Swapping residues in a minibinder against a DUF1904 protein

The target is a DUF1904 domain-containing protein from Rhodobacterales.

Target sequence: MYGKILNLKFSNMEEAQLAASFFSENIGLKIAEFKIIGFNVFIGQKGDLNVSIKFENVPAIKNFETKYPEIIKGLRKSLVFKETVFLGVCAYTFEKEAAVTEN

Starting binder: RPPADREPRRYRIGGLVFILLPPRDRRIRVRVRRGRASATLRARLADDVEGMKRVLAAAARRAGDPGADRLLTELFAAIRRRARRLAR

The predicted pose of the binder on its target:
Amino acid sequence: MYGKILNLKFSNMEEAQLAASFFSENIGLKIAEFKIIGFNVFIGQKGDLNVSIKFENVPAIKNFETKYPEIIKGLRKSLVFKETVFLGVCAYTFEKEAAVTEN
Amino acid sequence: RPPADREPRRYRIGGLVFILLPPRDRRIRVRVRRGRASATLRARLADDVEGMKRVLAAAARRAGDPGADRLLTELFAAIRRRARRLAR
């Protein structure tokens, strides 16, 4: 199990919120296409954004890496932000299963 | 009658206001406002208007307004018209 973690720094919270919506729509709705097994978007208090993406295997993360430059291109040309990337092997994980039905 | 490119155009989608601003430095500019907070998106003439539209669409869809798709269509048509004028 492999993880890609993006840390983005924006000028303000509204920019971070726009980026959070962007990642949720453009990655989060394509989980099956990217064979993602974990996806979280966290908004920090100072206009920071953390995007955590988990992959089952190397082929899945390699395929994602070929697509990511085109995905981020529109965001990067529309807003100014600093991006740092962490890649690693997942040493421990726990996620409570999300509810599927809502009333 | 004022030129279309010099007047801001406003689109309210849920709790967001999208403002198509006058162009500056040959860039298309859209401000997204939530109450007093805002962010301004920019797209260069020859660059990625489609990327800007994807950011705007994501924000509008997350706002949860049932009329979002129609208003986005209107906003995107206005953006496209402005991009064509800047390309000339």

All structures here are computer models, and every effect on binding is predicted from them rather than measured.

The first binder mutant is Arg34→Lys + Arg62→Tyr. Arg34, on strand 3, forms a salt bridge with target Glu14 and a hydrogen bond to Gln17, while Arg62, on helix 1, lies against target Ser21 and Glu25. With these swaps, the binder is predicted to grip the target far worse. No reliable complex emerges, so the cause is unclear, though a rigid ring may fit poorly where a flexible arginine lay.

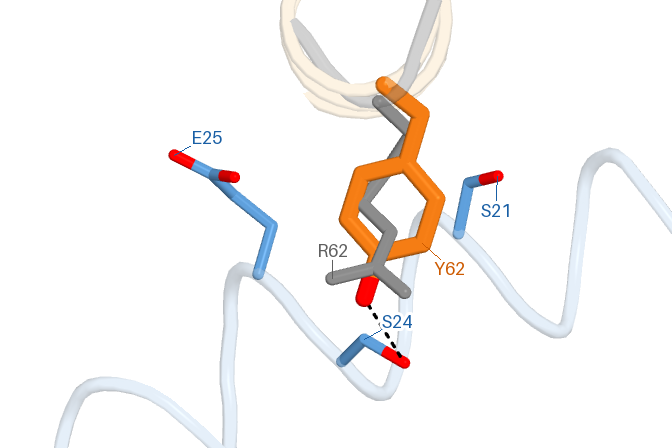
Arg62→Tyr beside target Ser21, Ser24 and Glu25, with the old side chain gray, the new one orange and target residues blue. The close-ups each come from a single predicted structure, whose polar contacts are dashed; some don't hold up in repeat predictions, and the text doesn't count them.

Next is Arg54→Tyr + Ala68→Leu. Arg54, on helix 1, hydrogen-bonds to target Asn26, and Ala68, on helix 2, has no consistent target contact. Relative to the parent sequence (the best design so far, here the starting one), predicted binding deteriorates sharply. The binder cannot be placed with confidence. Added bulk could disturb either the interface or the binder's own fold.

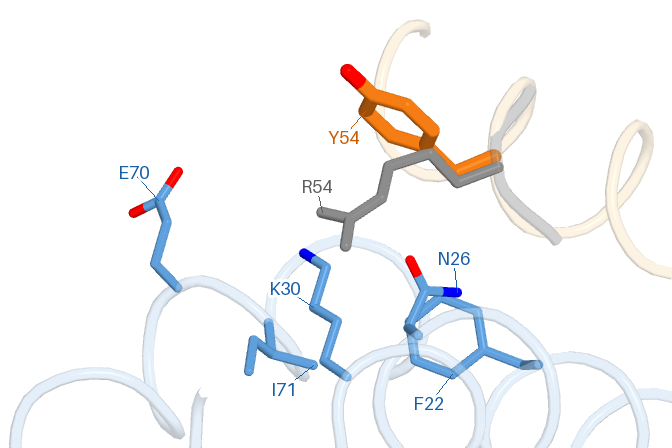
Arg54→Tyr near target Phe22, Asn26 and Ile71.

In Leu41→Phe + Gly51→Asn, the strand 4 leucine starts out nestled against target Leu18, Ser78 and Leu79, and the helix 1 glycine grazes target Gly74 and Ser78. The computed outcome against the parent sequence is a large loss. There is no trustworthy arrangement to inspect, but both side chains grow, so crowding around target Ser78 is plausible.

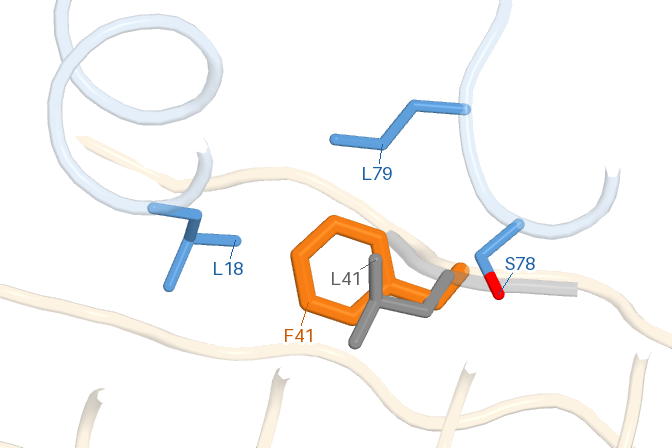
Leu41→Phe overlaid on the parent's pose, with target Leu18, Ser78 and Leu79.

Ser38→Leu + Ala58→Ile replaces a strand 4 serine that has a backbone hydrogen bond with target Asn12, and a helix 1 alanine resting on target Ser21 and Glu25. The predicted call is greatly reduced binding. The model settles on no convincing complex. One possibility is that isoleucine is too bulky and greasy for that polar stretch of target helix.

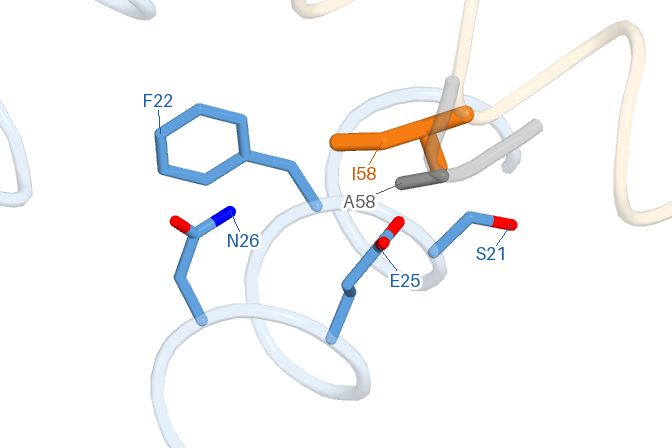
Ala58→Ile among target Ser21, Phe22, Glu25 and Asn26.

Met52→Leu + Val55→Ala alters helix 1, where Met52 only brushes target Ser78 and Val55 sits against target Phe22 and Leu75. This mutant's predicted affinity sinks far below that of the parent sequence. Its placement is uncertain, but alanine presumably leaves the hydrophobic patch underfilled. The swap at 52 could also contribute.

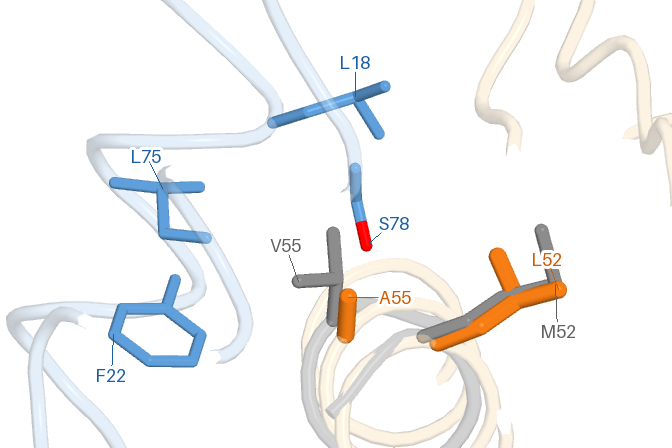
Val55→Ala and Met52→Leu overlaid on the parent's pose, with target Leu18, Phe22, Leu75 and Ser78.

On strand 4 comes Ala39→Lys + Arg42→Ser. Ala39 touches target Glu14 and Glu15, and Arg42 shares a backbone-to-backbone hydrogen bond with target Ser78. With this pair, the modelled grip is much worse, and no dependable binding geometry appears. Lysine beside two glutamates sounds attractive, but it may be too long for the space. Serine can make the same backbone bond as arginine, so any harm at 42 is probably indirect.

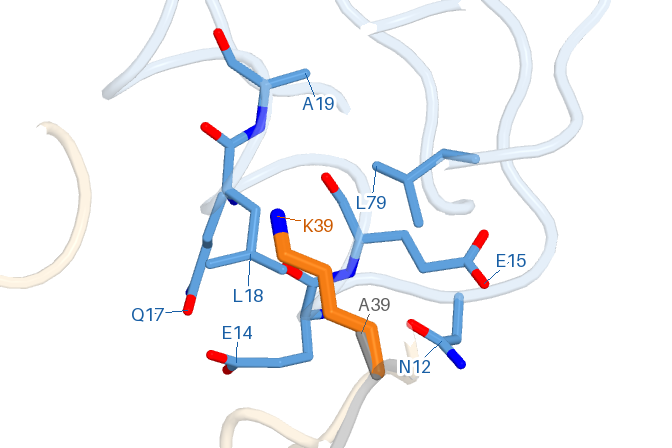
Ala39→Lys overlaid on the parent's pose, near target Glu14, Glu15 and Leu18.

Leu41→Gln + Arg42→Trp changes the leucine that meets target Leu18, Ser78 and Leu79, along with its neighbor, backbone-bonded to Ser78. Relative to the parent sequence, computed binding deteriorates badly. The new contacts cannot be read reliably. A polar amide would be a poor partner for two target leucines, although the large tryptophan may share the blame.

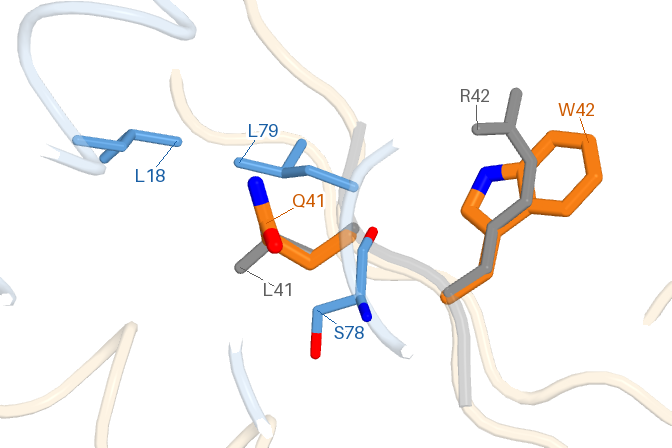
Leu41→Gln and Arg42→Trp overlaid on the parent's pose, with target Leu18, Ser78 and Leu79.

Arg54→Gly + Arg62→Gln removes two helix 1 arginines, the first bonded to target Asn26 and the second lying on target Ser21 and Glu25. The predicted outcome is a wash, so the parent sequence stays. Gly54 hardly reaches target Phe22, while Gln62 rests on target Ser21 and hydrogen-bonds to it, backbone included. Either Arg54 is dispensable or the glutamine's bonding makes up for it.

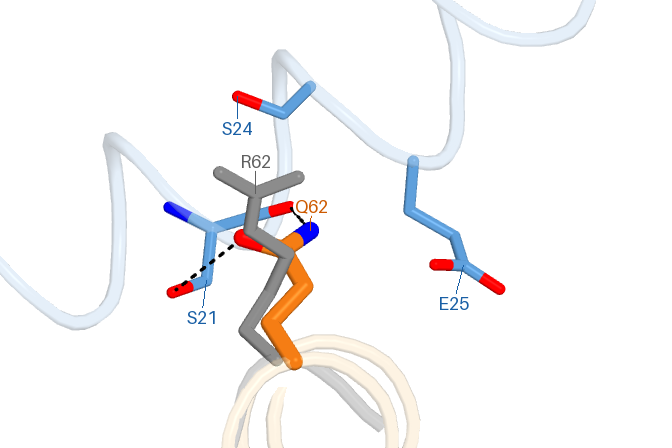
Arg62→Gln beside target Ser21, Ser24 and Glu25.

Arg54→Lys + Val55→Ser again replaces the partner of target Asn26, together with the valine covering target Phe22 and Leu75. The prediction is a steep reduction in binding, without a credible bound structure. Since position 54 has just tolerated glycine, suspicion falls on Ser55, which is smaller than valine and puts a hydroxyl against a nonpolar surface.

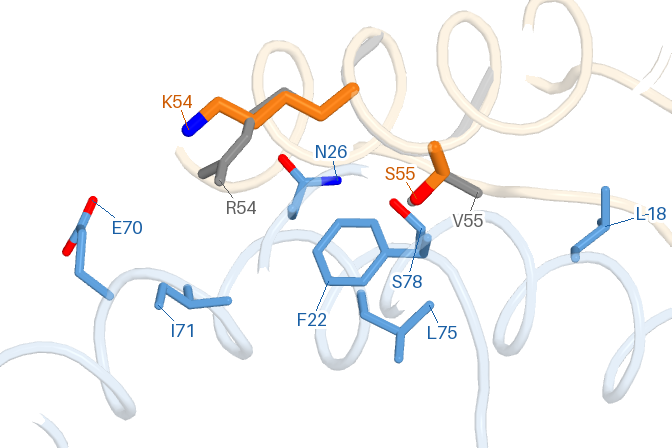
Val55→Ser and Arg54→Lys overlaid on the parent's pose, near target Phe22, Asn26 and Leu75.

Ala37→Gly + Ala58→Ser changes a strand 4 alanine that skims target Glu14 and the helix alanine on target Ser21 and Glu25. Expected affinity rises above that of the parent sequence, and both swaps carry forward. Ser58 still touches target Glu25 and adds a hydrogen bond to Asn26, suggesting that a small polar group suits this spot. Gly37 still only skims Glu14, and binder Arg34 loses its salt bridge to that glutamate. Glycine might let the strand adjust, so neither swap gets sole credit.

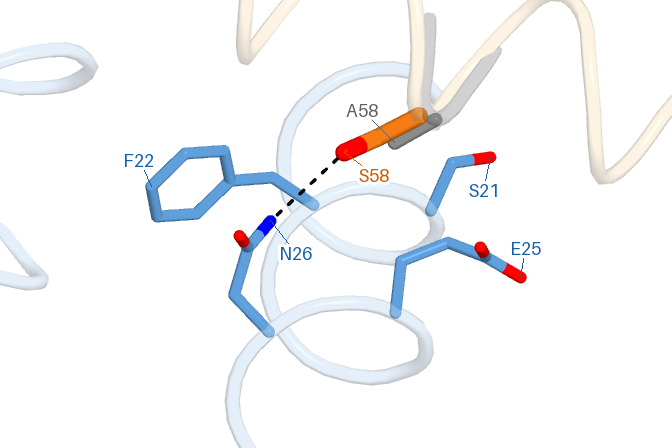
Ala58→Ser among target Ser21, Phe22, Glu25 and Asn26.

Now take Asp48→Gln + Arg54→Gln, both on helix 1. In the new parent sequence, Asp48 forms a salt bridge with target Lys77, and Arg54 leans on target Phe22 and Asn26. Predicted binding improves, and both swaps are kept. The glutamines make only glancing contact, Gln48 with target Lys77 and Gln54 with target Phe22 and Gly74. Binder Asp47 takes over the salt bridge and Val55 reaches target Leu18, while the backbone bonds from binder Ser38 and Arg42 disappear. The benefit may come from the binder settling differently.

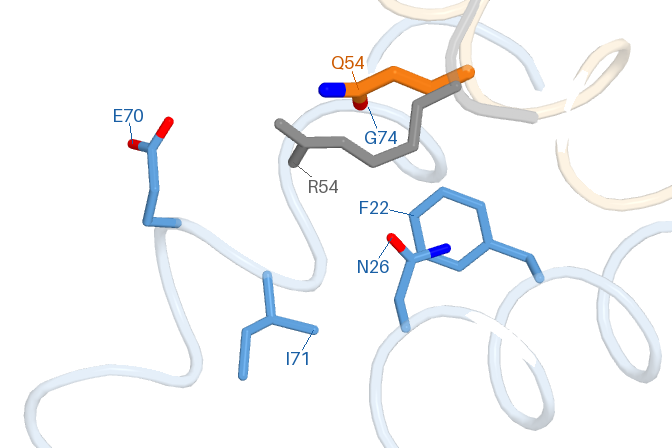
Arg54→Gln near target Phe22, Asn26 and Gly74.

Asp47→Phe + Arg62→Asn replaces the aspartate now paired with target Lys77 and the arginine spanning target Ser21, Ser24 and Glu25. With these swaps, the binder is predicted to hold on far less well. Phe47 touches Lys77 but cannot pair with its charge. Asn62 hydrogen-bonds to Ser21 and keeps Glu25 contact, but misses Ser24. Losing charge complementarity at both sites is a likely explanation.

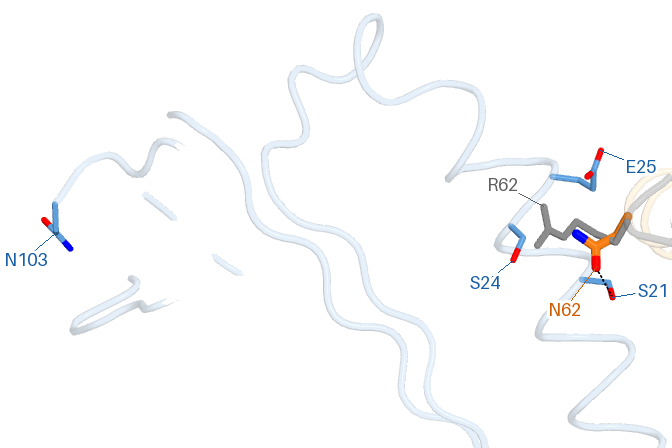
Arg62→Asn near target Ser21, Ser24 and Glu25.

In Arg34→Met + Ala39→Thr, the outgoing arginine hydrogen-bonds to target Gln17, and the alanine sits against target Glu14 and Glu15. The computed outcome is a gain, making this the parent sequence. Met34 lies on target Glu14 and Leu18, and Thr39 keeps the alanine's contacts while adding a hydrogen bond to Glu15. Nonpolar cover for the leucine and a compact donor for the glutamate may both help.

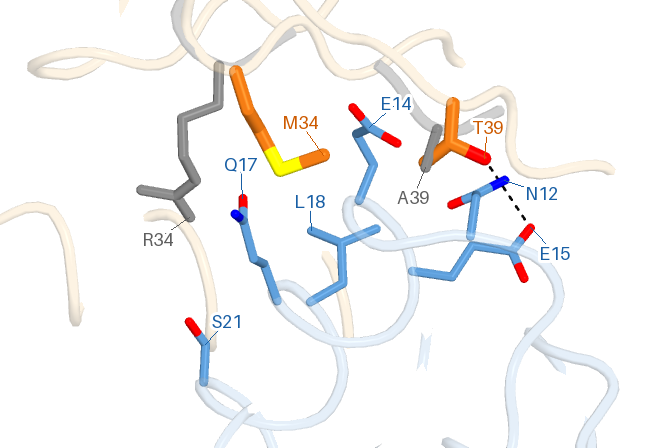
Ala39→Thr and Arg34→Met near target Glu14, Glu15, Gln17 and Leu18.

Gly37→Ala + Gln48→Asp restores two starting residues, at positions that only lightly touch target Glu14 and Lys77, respectively. The predicted call is much weaker binding, with no well-defined complex. Those faint contacts do not explain it. Perhaps the strand now needs glycine's flexibility, or Asp48 repels the neighboring binder Asp47.

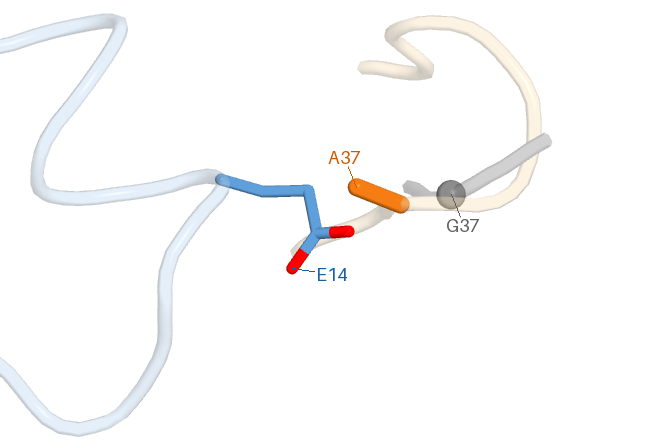
Gly37→Ala overlaid on the parent's pose, beside target Glu14.

Ser38→Lys + Arg61→Ile involves a strand 4 serine grazing target Glu14 and a helix 1 arginine grazing target Glu25. Modelled affinity stays about level with the parent sequence, and neither swap is kept. Lys38 remains marginal, while Ile61 makes fuller contact with Glu25. These look like rim positions, where extra contact need not buy anything.

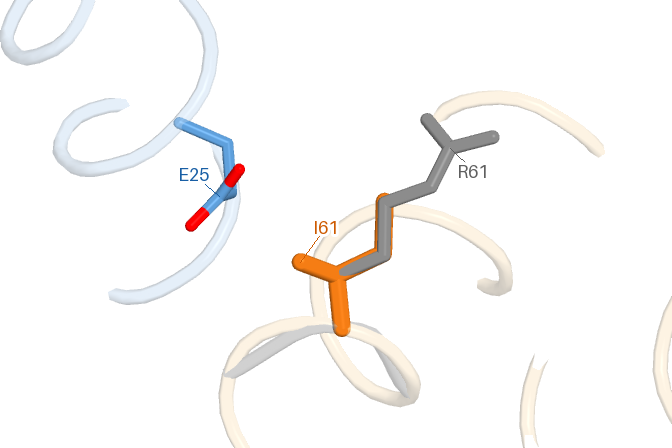
Arg61→Ile beside target Glu25.

Asp47→Glu + Arg62→Lys preserves both charges, at the binder's salt bridge to target Lys77 and its contact with target Ser21, Ser24 and Glu25. With this pair, the predicted grip is worse, so the parent sequence stands. Glu47 retains the bridge, but Lys62 touches only Ser21. Elsewhere, binder Met34 reaches target Gln17, and binder Ser58 and Arg61 gain a hydrogen bond and a salt bridge, respectively, to target Glu25. These additions apparently fail to offset the narrower coverage at 62 or the extra flexibility at 47.

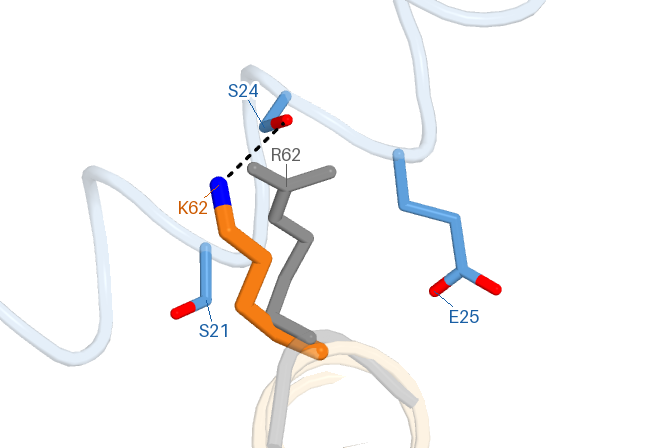
Arg62→Lys beside target Ser21, Ser24 and Glu25.

The best design overall carries Arg34→Met + Ala37→Gly + Ala39→Thr + Asp48→Gln + Arg54→Gln + Ala58→Ser. It is predicted to bind far better than the starting binder, with a confidently modelled interface.

Final binder: RPPADREPRRYRIGGLVFILLPPRDRRIRVRVRMGRGSTTLRARLADQVEGMKQVLASAARRAGDPGADRLLTELFAAIRRRARRLAR

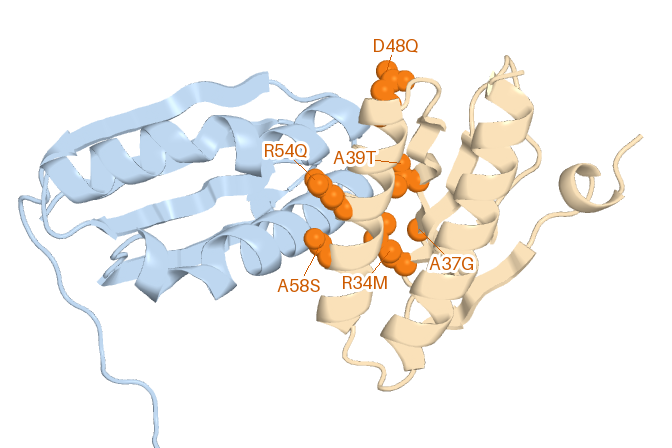
The final complex, with the target pale blue, the binder pale orange and side chains that differ from the start as orange spheres.

Against this target, the predictions favor a center of medium-sized hydrophobic side chains: binder Val55 on target Leu18, Phe22, Leu75 and Ser78, Leu41 on target Leu79, and Met34 on target Glu14 and Leu18. Beside it they favor small hydroxyl groups, with Thr39 bonding to target Glu15 and Ser58 to target Asn26. Toward the ends of helix 1 they favor an acid at 47 for target Lys77 and arginine at 62 across target Ser21, Ser24 and Glu25. Binder Gly37 and Gln48 are worth keeping together despite their slight contacts.

Since every swap comes paired, the cautions are inferences. The predictions argue against a smaller or polar residue at binder position 55, an aromatic or polar one at 41, bulky ones at 39 or 58, and leaving target Lys77 without an acidic partner.